# Design review: a nanobody against RimI

The starting design is a 118-residue nanobody against the ribosomal protein S18 acetylase RimI from a Clostridiales bacterium. Every statement about binding is inferred from predicted structures, and nothing is measured.

Target sequence: MEEKFICKIASPEEMDRKWDYEIESNPSDRDNWITWKAEAISGRLSGVSLPYYGILDGNIICEATAFIRQDLLPDCRDVMDEHTAYLGAFRTVEAWRGRGYFSRLFSFMLEDLKQRGFTKFLLGVEPEETVNQSIYAHWGFTELVKSGTNTYPDGTVIRVDYYLKQ

Starting nanobody: QVQLQESGGGLVQAGGSLRLSCAGSGRFAEMYTPAWFRQAPGKEREFVSSITRDGGFTVYRDSVKGRFTIARDNAANAVYLQMNSLKPEDTAVYYCAARFLPKRDLYWGQGTQVTVSS

The predicted pose of the binder on its target:
């Protein structure tokens, strides 16, 4: 029996349901999730981001987001042009990990972005995320174009390596 | 160390108006989705309003919709909450919050008291 897995750009209604679930599932961090929801929906409605959902039998089981306005990405805008999409917000529901669903969603997203005129794809990974680095390299993200650090007002330093796929 | 500063609170009669301001300093000029929260005595902190980085999208708690307006002024590095038609139920400490980067925790101001007398 063939599974009913579809990939699509998320509707605002689907996003509202998904983000409300995240808020309810994270009560000790609710205020962070409320503002993350506002950011995500605003990006979808204004066209600065394209959230892609993988839906299995009506259930949202994975997601990825393309951020397509480089002027709103201060950490990596210097290595992007108008044909570069930044890919992030990758998630797969734990029960469905390791079964190839995210890879199918990822391929759908890249094909859709190519049809929209994007020829370059950028993502960031922390140096300690060696498993993710290997996965991304297998997907063709092999060109290190920037190694950066972000120092927050509280003195926290986060290191990110930015990889390009052409 | 918190570098967001609220101002504009005070005592006002029901039906009146106040304008809250939140000023960022240093690296807070690039705030991602600044927001207002409030906490009344004995209650949990609750979301009031937020505005996106580009200013094009606003969110309001249902109970303040149509009465409160959030706006941002990037030249002044500030976010405002215009509060009209105030009710005693709006009495609370109001907190400005923002994140510096999209996937990091909110940073909080110290709060400003709003008291609405009946």
């Amino acid at each position: 029996m063939e599974e009913k897995f579809i990939c699509k750009i998320a509707s605002p209604e689907e996003m509202d349901r998904k983000w409300d679930y995240e808020i309810e599932s994270n009560p000790s961090d609710r205020d962070n999730w409320i503002t993350w929801k506002a950011e995500a929906i605003s990006g979808r409605l204004s066209g600065v981001s394209l959230p892609y959902y993988g839906i299995l039998d009506g259930n949202i089981i994975c997601e990825a987001t393309a951020f397509i306005r480089q002027d709103l990405l201060p950490d990596c805008r210097d290595v992007m042009d108008e044909h570069t999409a930044y890919l992030g917000a990758f998630r797969t529901v734990e029960a469905w990990r390791g079964r190839g669903y995210f890879s199918r969603l990822f391929s759908f997203m890249l094909e859709d972005l190519k049809q929209r005129g994007f020829t370059k794809f950028l993502l960031g990974v922390e140096p300690e995320e060696t498993v993710n680095q290997s996965i991304y390299a297998h997907w063709g993200f092999t060109e290190l174009v920037k190694s950066g650090t972000n120092t927050y007002p509280d003195g926290t330093v986060i290191r990110v390596d930015y990889y390009l796929k052409q | 160390q918190v570098q967001l500063q609220e101002s504009g609170g005070g005592l006002v009669q029901a039906g009146g108006s106040l304008r809250l301001s939140c000023a960022g300093s240093g690296r807070f000029a690039e705030m991602y989705t600044p927001a207002w929260f409030r906490q009344a005595p004995g209650k949990e902190r609750e979301f009031v309003s937020s505005i996106t980085r580009d200013g094009g999208f606003t969110v309001y708690r249902d109970s303040v919709k149509g009465r409160f307006t959030i706006a941002r002024d990037n030249a002044a590095n500030a976010v405002y909450l215009q509060m009209n038609s105030l009710k005693p139920e709006d009495t609370a400490v109001y907190y400005c919050a923002a994140r510096f980067l999209p996937k990091r925790d909110l940073y909080w101001g110290q709060g400003t008291q709003v008291t609405v007398s009946s």

Numbering is sequential along each chain, not by an antibody scheme.

The nanobody lies along a target helix. Its framework covers the target's Asp31, Ile34 and Thr35, CDR2 sits over Ile41, Ser42 and Leu45, and CDR1 reaches Pro74 and Pro153. CDR3 spans from that helix to the target's Tyr152. All mutations are in the binder, and each variant builds on the running best, initially this design.

## Threonine 52 to glutamate, arginine 53 to histidine, phenylalanine 100 to valine

Thr52 hydrogen-bonds to the target's Ser42, Arg53 rests on its Pro74, and Phe100 on its Tyr152 and Pro153. The variant shows far poorer predicted binding. No reliable pose emerges; added charge and lost aromatic surface are both plausible causes.

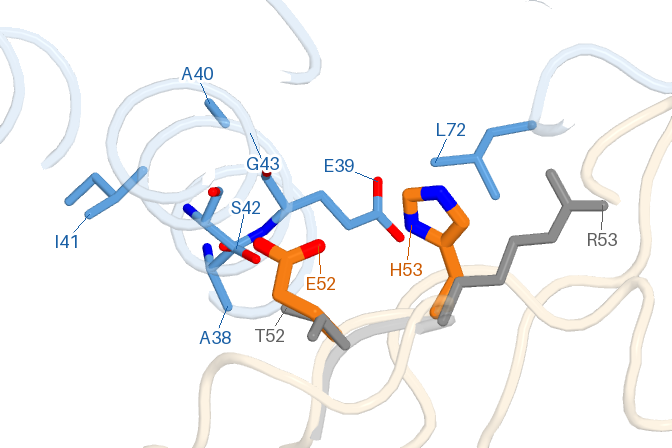
Threonine 52 to glutamate and arginine 53 to histidine, overlaid on the earlier pose near target Glu39, Ser42 and Leu72, with old side chains gray, new ones orange and target residues blue. Each close-up shows one of several predicted models, with close polar atoms joined by dashes; the text counts only contacts that most of the models share.

## Phenylalanine 28 to lysine, threonine 33 to isoleucine

In CDR1, Phe28 lies against the target's Pro153 and Thr33 hydrogen-bonds to its Glu39. Swapping these in is expected to leave a much weaker binder. Its placement is uncertain, perhaps because lysine covers proline poorly or isoleucine offers glutamate no hydroxyl.

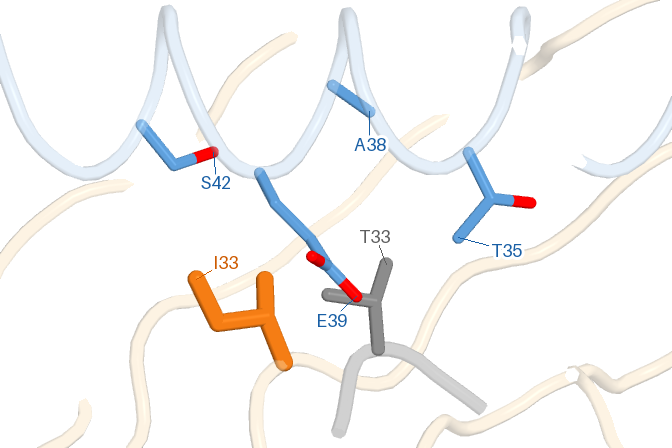
Threonine 33 to isoleucine, with target Thr35, Ala38, Glu39 and Ser42.

## Arginine 53 to asparagine, arginine 99 to isoleucine, tyrosine 107 to isoleucine

Arg53 touches the target's Pro74, and Tyr107 grazes its Pro153. Arg99, in CDR3, forms a salt bridge with target Glu39, hydrogen-bonds to Asn32 and Thr35, and leans on Trp36. With these mutations, predicted affinity falls sharply. There is no dependable pose, and losing Arg99's polar network is the leading suspect.

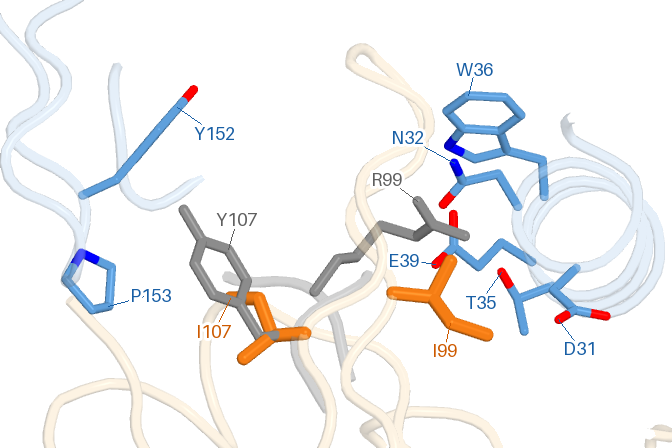
Arginine 99 and tyrosine 107 to isoleucine, overlaid on the earlier pose near target Asn32, Glu39 and Pro153.

## Arginine 99 to tyrosine, leucine 101 to threonine

Arg99 engages the target helix, while Leu101 contacts target Asn150 and Tyr152. Computed affinity stands far below that of the running best, with no settled pose. Tyrosine cannot replace the salt bridge and threonine offers less nonpolar surface; either could matter.

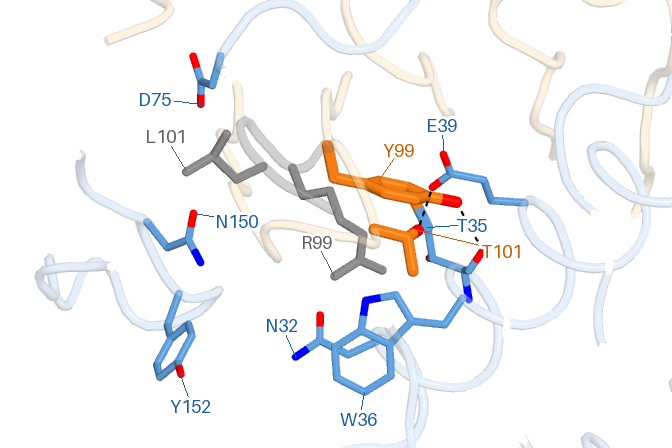
Arginine 99 to tyrosine and leucine 101 to threonine, with target Glu39, Asn150 and Tyr152.

## Threonine 33 to lysine, arginine 53 to asparagine, aspartate 54 to tyrosine

Thr33 bonds to the target's Glu39, Arg53 meets its Pro74, and Asp54 skims its Ser46. Modelled binding is much poorer, and the complex is poorly defined. Lysine might complement Glu39 in charge, but could be too long here.

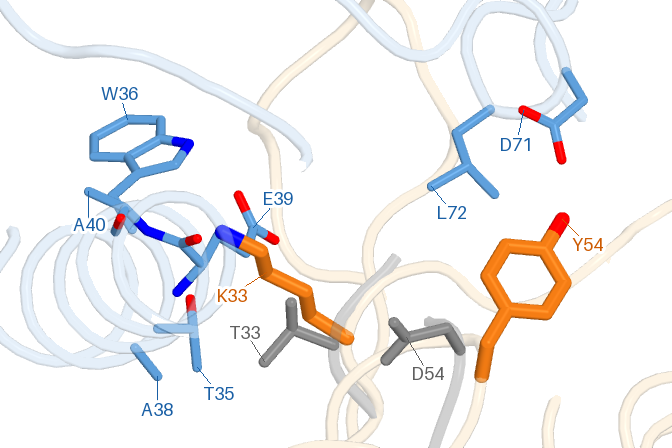
Aspartate 54 to tyrosine and threonine 33 to lysine, overlaid on the earlier pose near target Glu39 and Leu72.

## Serine 50 to alanine, valine 59 to threonine, tyrosine 107 to aspartate

Ser50 and Val59, in CDR2, only brush the target's Ala38; Tyr107 skirts its Tyr152, Pro153 and Asp154. The result is a far weaker predicted binder with no trustworthy pose. Such light contacts do not explain this, though the new aspartate might repel target Asp154.

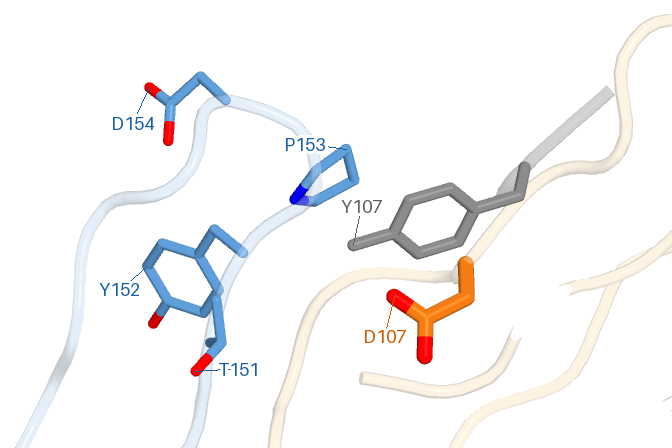
Tyrosine 107 to aspartate, with target Tyr152, Pro153 and Asp154.

## Arginine 53 to lysine, phenylalanine 57 to tyrosine

Arg53 sits on the target's Pro74, near the like charge of its Arg77. Phe57 covers target Ile41, Ser42 and Leu45. Predicted affinity roughly holds. Lys53 finds no lasting partner, while Tyr57 keeps the ring's contacts and adds target Ala38. Both appear tolerated, but neither is carried forward.

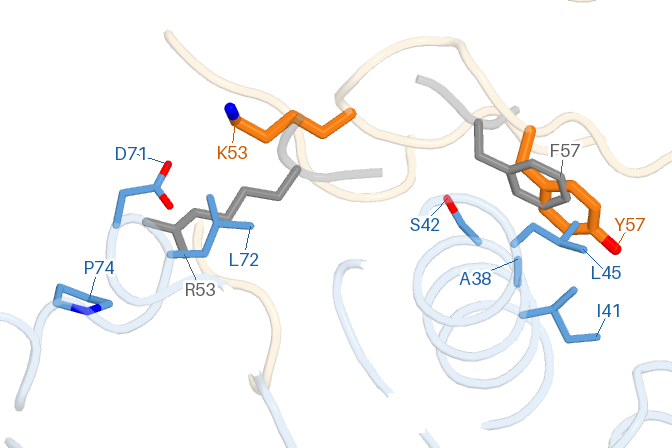
Phenylalanine 57 to tyrosine and arginine 53 to lysine, with target Ile41, Leu45 and Pro74.

## Arginine 27 to lysine, glutamate 30 to leucine, arginine 53 to tryptophan

Arg27 hydrogen-bonds to the backbone of target Thr151. Glu30 lightly touches the target's Pro74 and Arg77, and Arg53 rests on Pro74. Expected affinity stands below that of the running best. Trp53 reaches target Leu72, but Lys27 and Leu30 make no consistent contact, so the CDR1 losses may outweigh the new packing.

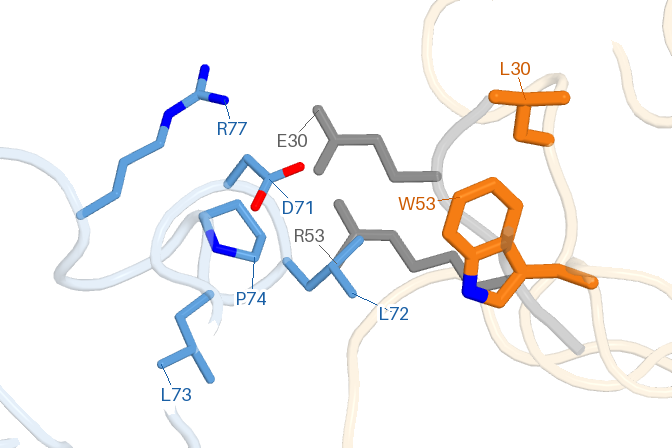
Arginine 53 to tryptophan and glutamate 30 to leucine, with target Leu72, Pro74 and Arg77.

## Arginine 53 to lysine, phenylalanine 57 to tryptophan, leucine 106 to isoleucine

Arg53 meets the target's Pro74 and Phe57 its helix; Leu106 lies across target Asp31, Asn32 and Thr35. The variant shows far poorer computed binding and no clear pose. Since Lys53 is tolerated alongside Tyr57, suspicion falls on tryptophan's bulk or isoleucine's branching.

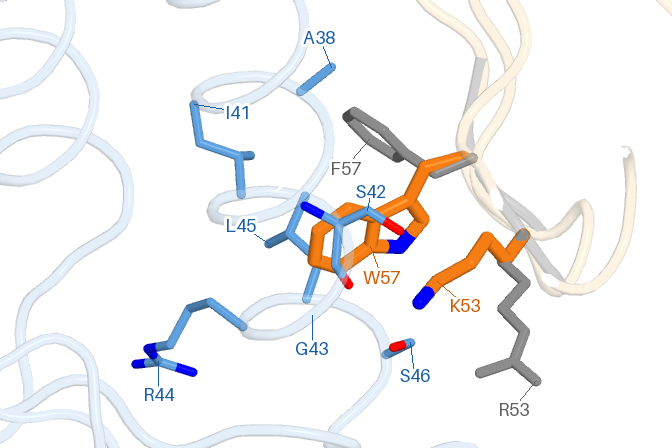
Phenylalanine 57 to tryptophan and arginine 53 to lysine, overlaid on the earlier pose near target Ile41, Ser42 and Leu45.

## Glutamate 30 to aspartate, arginine 99 to leucine, proline 102 to glycine

Glu30 is peripheral, Arg99 pairs with target Glu39, and Pro102's backbone hydrogen-bonds to target Trp36. These swaps should leave a much weaker binder, according to the prediction. The pose is unresolved; leucine cannot make arginine's polar contacts, and glycine may loosen CDR3.

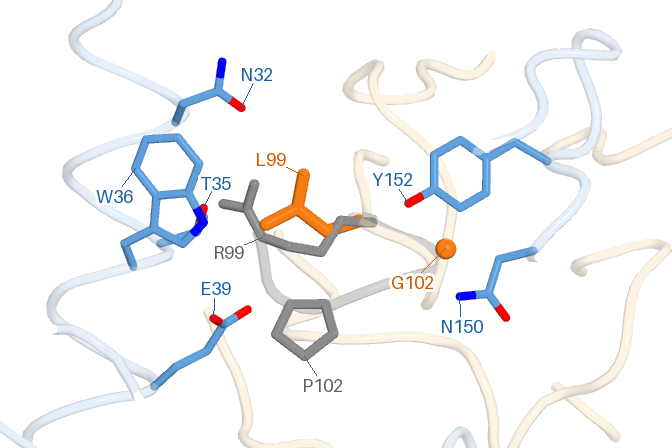
Arginine 99 to leucine and proline 102 to glycine, overlaid on the earlier pose near target Trp36 and Glu39.

## Alanine 35 to isoleucine, threonine 52 to aspartate

Ala35 scarcely touches the target's Thr35, and Thr52 bonds to its Ser42. Modelled affinity falls steeply, leaving no credible pose. Isoleucine may crowd the interface, or an acid at 52, also present in the glutamate variant, may sit badly against this acidic helix.

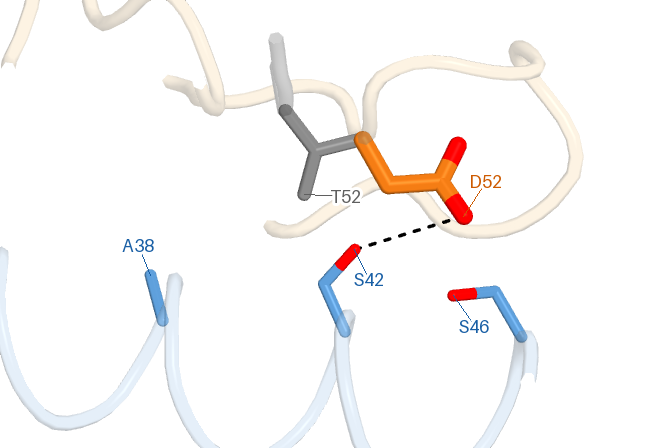
Threonine 52 to aspartate, with target Ala38, Ser42 and Ser46.

## Threonine 52 to asparagine, phenylalanine 57 to tyrosine, proline 102 to phenylalanine

Thr52 bonds to target Ser42, Phe57 covers Ile41 through Leu45 on that helix, and Pro102's backbone bonds to target Trp36. Predicted affinity stands far above that of the running best, and all three mutations are carried forward.

The pose shifts. Phe102 packs against the target's Phe67, Tyr86, Gly88 and Ala89, and its backbone hydrogen-bonds to Glu39. Asn52 touches target Ser42 without the hydrogen bond, and Tyr57 keeps the old ring's contacts. Arg27 gains a salt bridge to target Asp75 and Tyr32 meets target Glu39 and Val48, while Thr33 loses its hydrogen bond and Phe100 leaves target Pro153. Burying a ring against an aromatic patch is the likeliest source of the gain, though no variant isolates it.

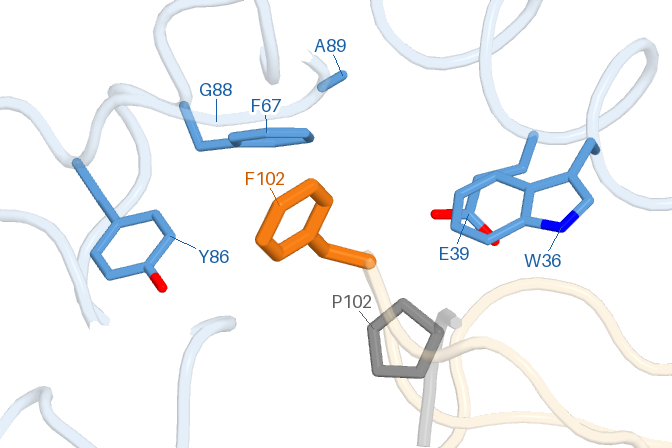
Proline 102 to phenylalanine, with target Phe67, Tyr86, Gly88 and Ala89.

## Arginine 27 to histidine, arginine 104 to lysine

Arg27 now pairs with the target's Asp75, while Arg104 grazes its Asn32, Trp36 and Tyr152. The variant shows much poorer predicted binding. Lys104 contacts target Tyr152 and, through a backbone hydrogen bond, Asn32, but His27 makes no stable contact. Tyr32 leaves target Val48, and Phe37 and Arg99 lose contacts with target Thr35, suggesting a wider loosening.

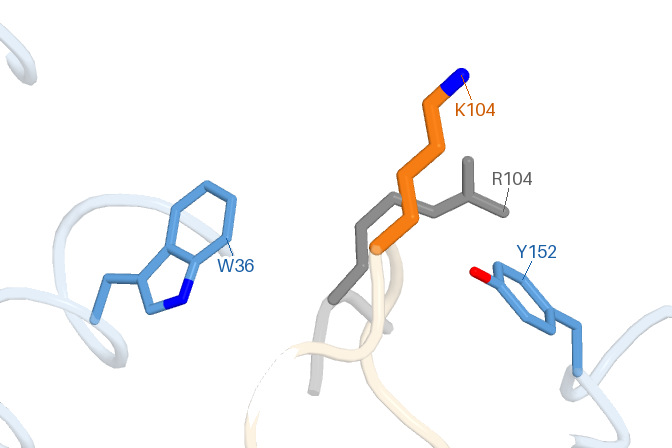
Arginine 104 to lysine, with target Trp36 and Tyr152.

## Arginine 27 to tyrosine, threonine 33 to serine, arginine 99 to glutamine

Arg27 and Arg99 pair with target Asp75 and Glu39 respectively; Thr33 now only skims the helix. The swaps leave a far weaker binder in the model, without a convincing pose. Removing both salt bridges probably costs more than glutamine's hydrogen bonding can repay.

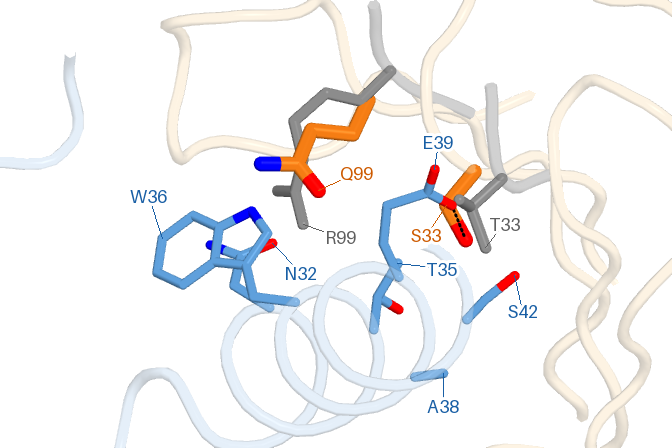
Arginine 99 to glutamine and threonine 33 to serine, with target Asn32, Thr35 and Glu39.

## Threonine 33 to aspartate, serine 50 to leucine

Both residues brush the target's Ala38, and Thr33 also its Glu39 and Ser42. Computed affinity falls. Leu50 packs against target Thr35 and Ala38, and Asn52 bonds to target Ser42, but Asp33 presses against the like-charged Glu39. Leu101 and Phe102 lose their contacts with that glutamate, so repulsion plausibly outweighs the gains.

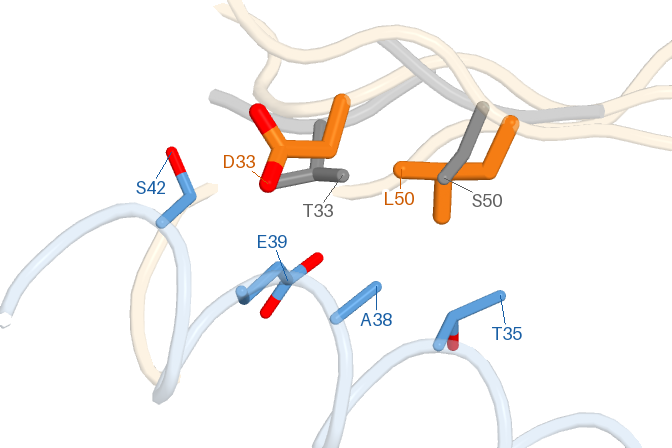
Threonine 33 to aspartate and serine 50 to leucine, with target Thr35, Ala38 and Glu39.

## Arginine 99 to isoleucine, phenylalanine 102 to glycine, arginine 104 to serine

Arg99 grips the target helix, Phe102 occupies the aromatic patch, and Arg104 makes glancing contacts. Expected affinity stands far below that of the running best. No firm pose remains, probably because two major CDR3 contacts disappear together.

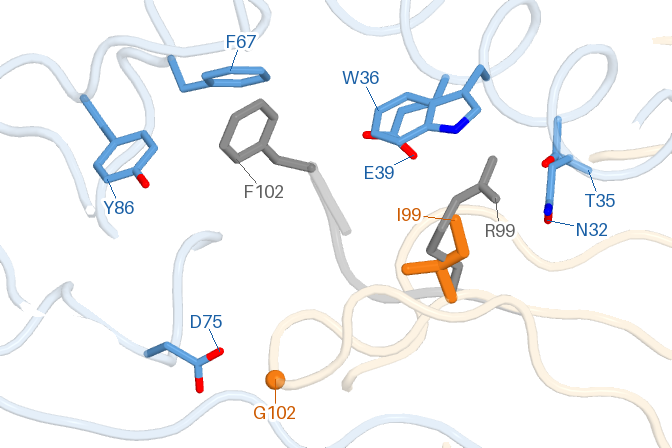
Arginine 99 to isoleucine and phenylalanine 102 to glycine, overlaid on the earlier pose near target Glu39, Phe67 and Tyr86.

## Proline 34 to alanine, arginine 53 to tryptophan

Pro34, in CDR1, has no persistent target contact, and Arg53 now rests on target Leu72. The variant shows far better predicted binding, and both mutations are kept.

Trp53 spreads over the target's Ser46, Val48 and Leu72, while Ala34 stays clear. Tyr32 gains a hydrogen bond to the backbone of target Gly43, Tyr57 reaches target Ala38, and Phe100 meets target Pro74, although Arg99 and Leu106 lose some helix contacts. Trp53 also appears in an earlier, poorer variant, so any benefit seems to depend on the shifted pose or its companion mutations. Ala34 may help by letting CDR1 adjust.

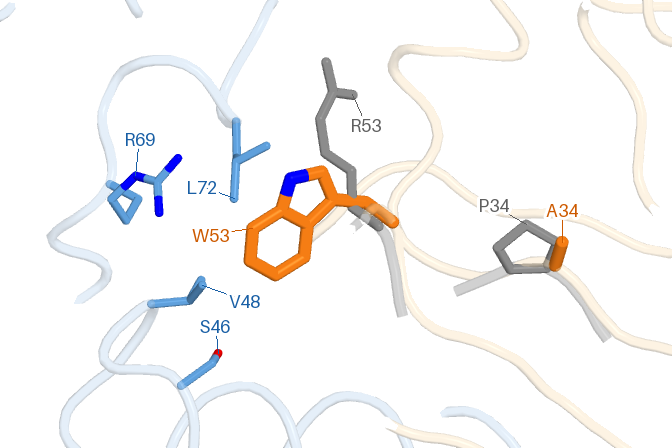
Arginine 53 to tryptophan and proline 34 to alanine, with target Ser46, Val48 and Leu72.

## The final design

This last variant is the overall best, with a confidently modelled interface and far better predicted binding than the start. It carries Ala34, Asn52, Trp53, Tyr57 and Phe102.

Final sequence: QVQLQESGGGLVQAGGSLRLSCAGSGRFAEMYTAAWFRQAPGKEREFVSSINWDGGYTVYRDSVKGRFTIARDNAANAVYLQMNSLKPEDTAVYYCAARFLFKRDLYWGQGTQVTVSS

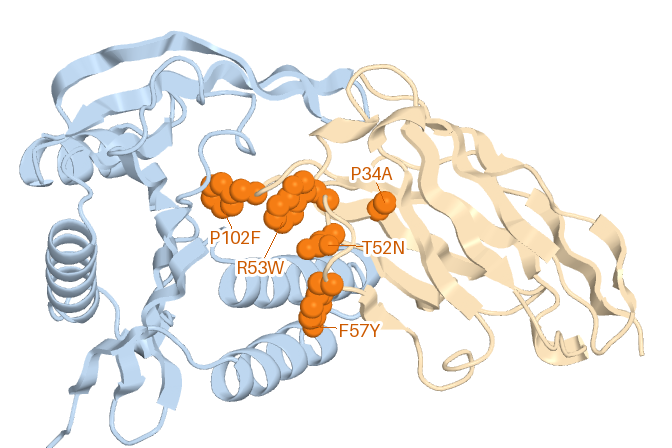
The final complex, with the target pale blue, the binder pale orange and side chains that differ from the start as orange spheres.

## What this target wants

The predictions favor a CDR3 that combines charge with nonpolar packing. Binder Arg99 pairs with target Glu39 and bonds to Asn32 and Thr35; every variant replacing it fares far worse, though none changes it alone. Phenylalanine at binder position 102 suits the target's Phe67 and Tyr86, with Leu101 packing beside it.

They also favor aromatic rings along the helix and adjoining loops: binder Tyr32 at target Glu39 and Gly43, Trp53 over target Val48 and Leu72, and tyrosine or phenylalanine at 57 over target Ile41 and Leu45. At the edges, binder Arg45, Glu30 and Lys103 complement target Asp31, Arg77 and Asp75 respectively. Arg27 is worth keeping, although it ends up against target Pro74 without its salt bridge.

The predictions disfavor variants with acids at binder positions 33, 52 or 107, glycine at 102, or tryptophan at 57. Each of these comes with other mutations, so the individual cautions remain inferences.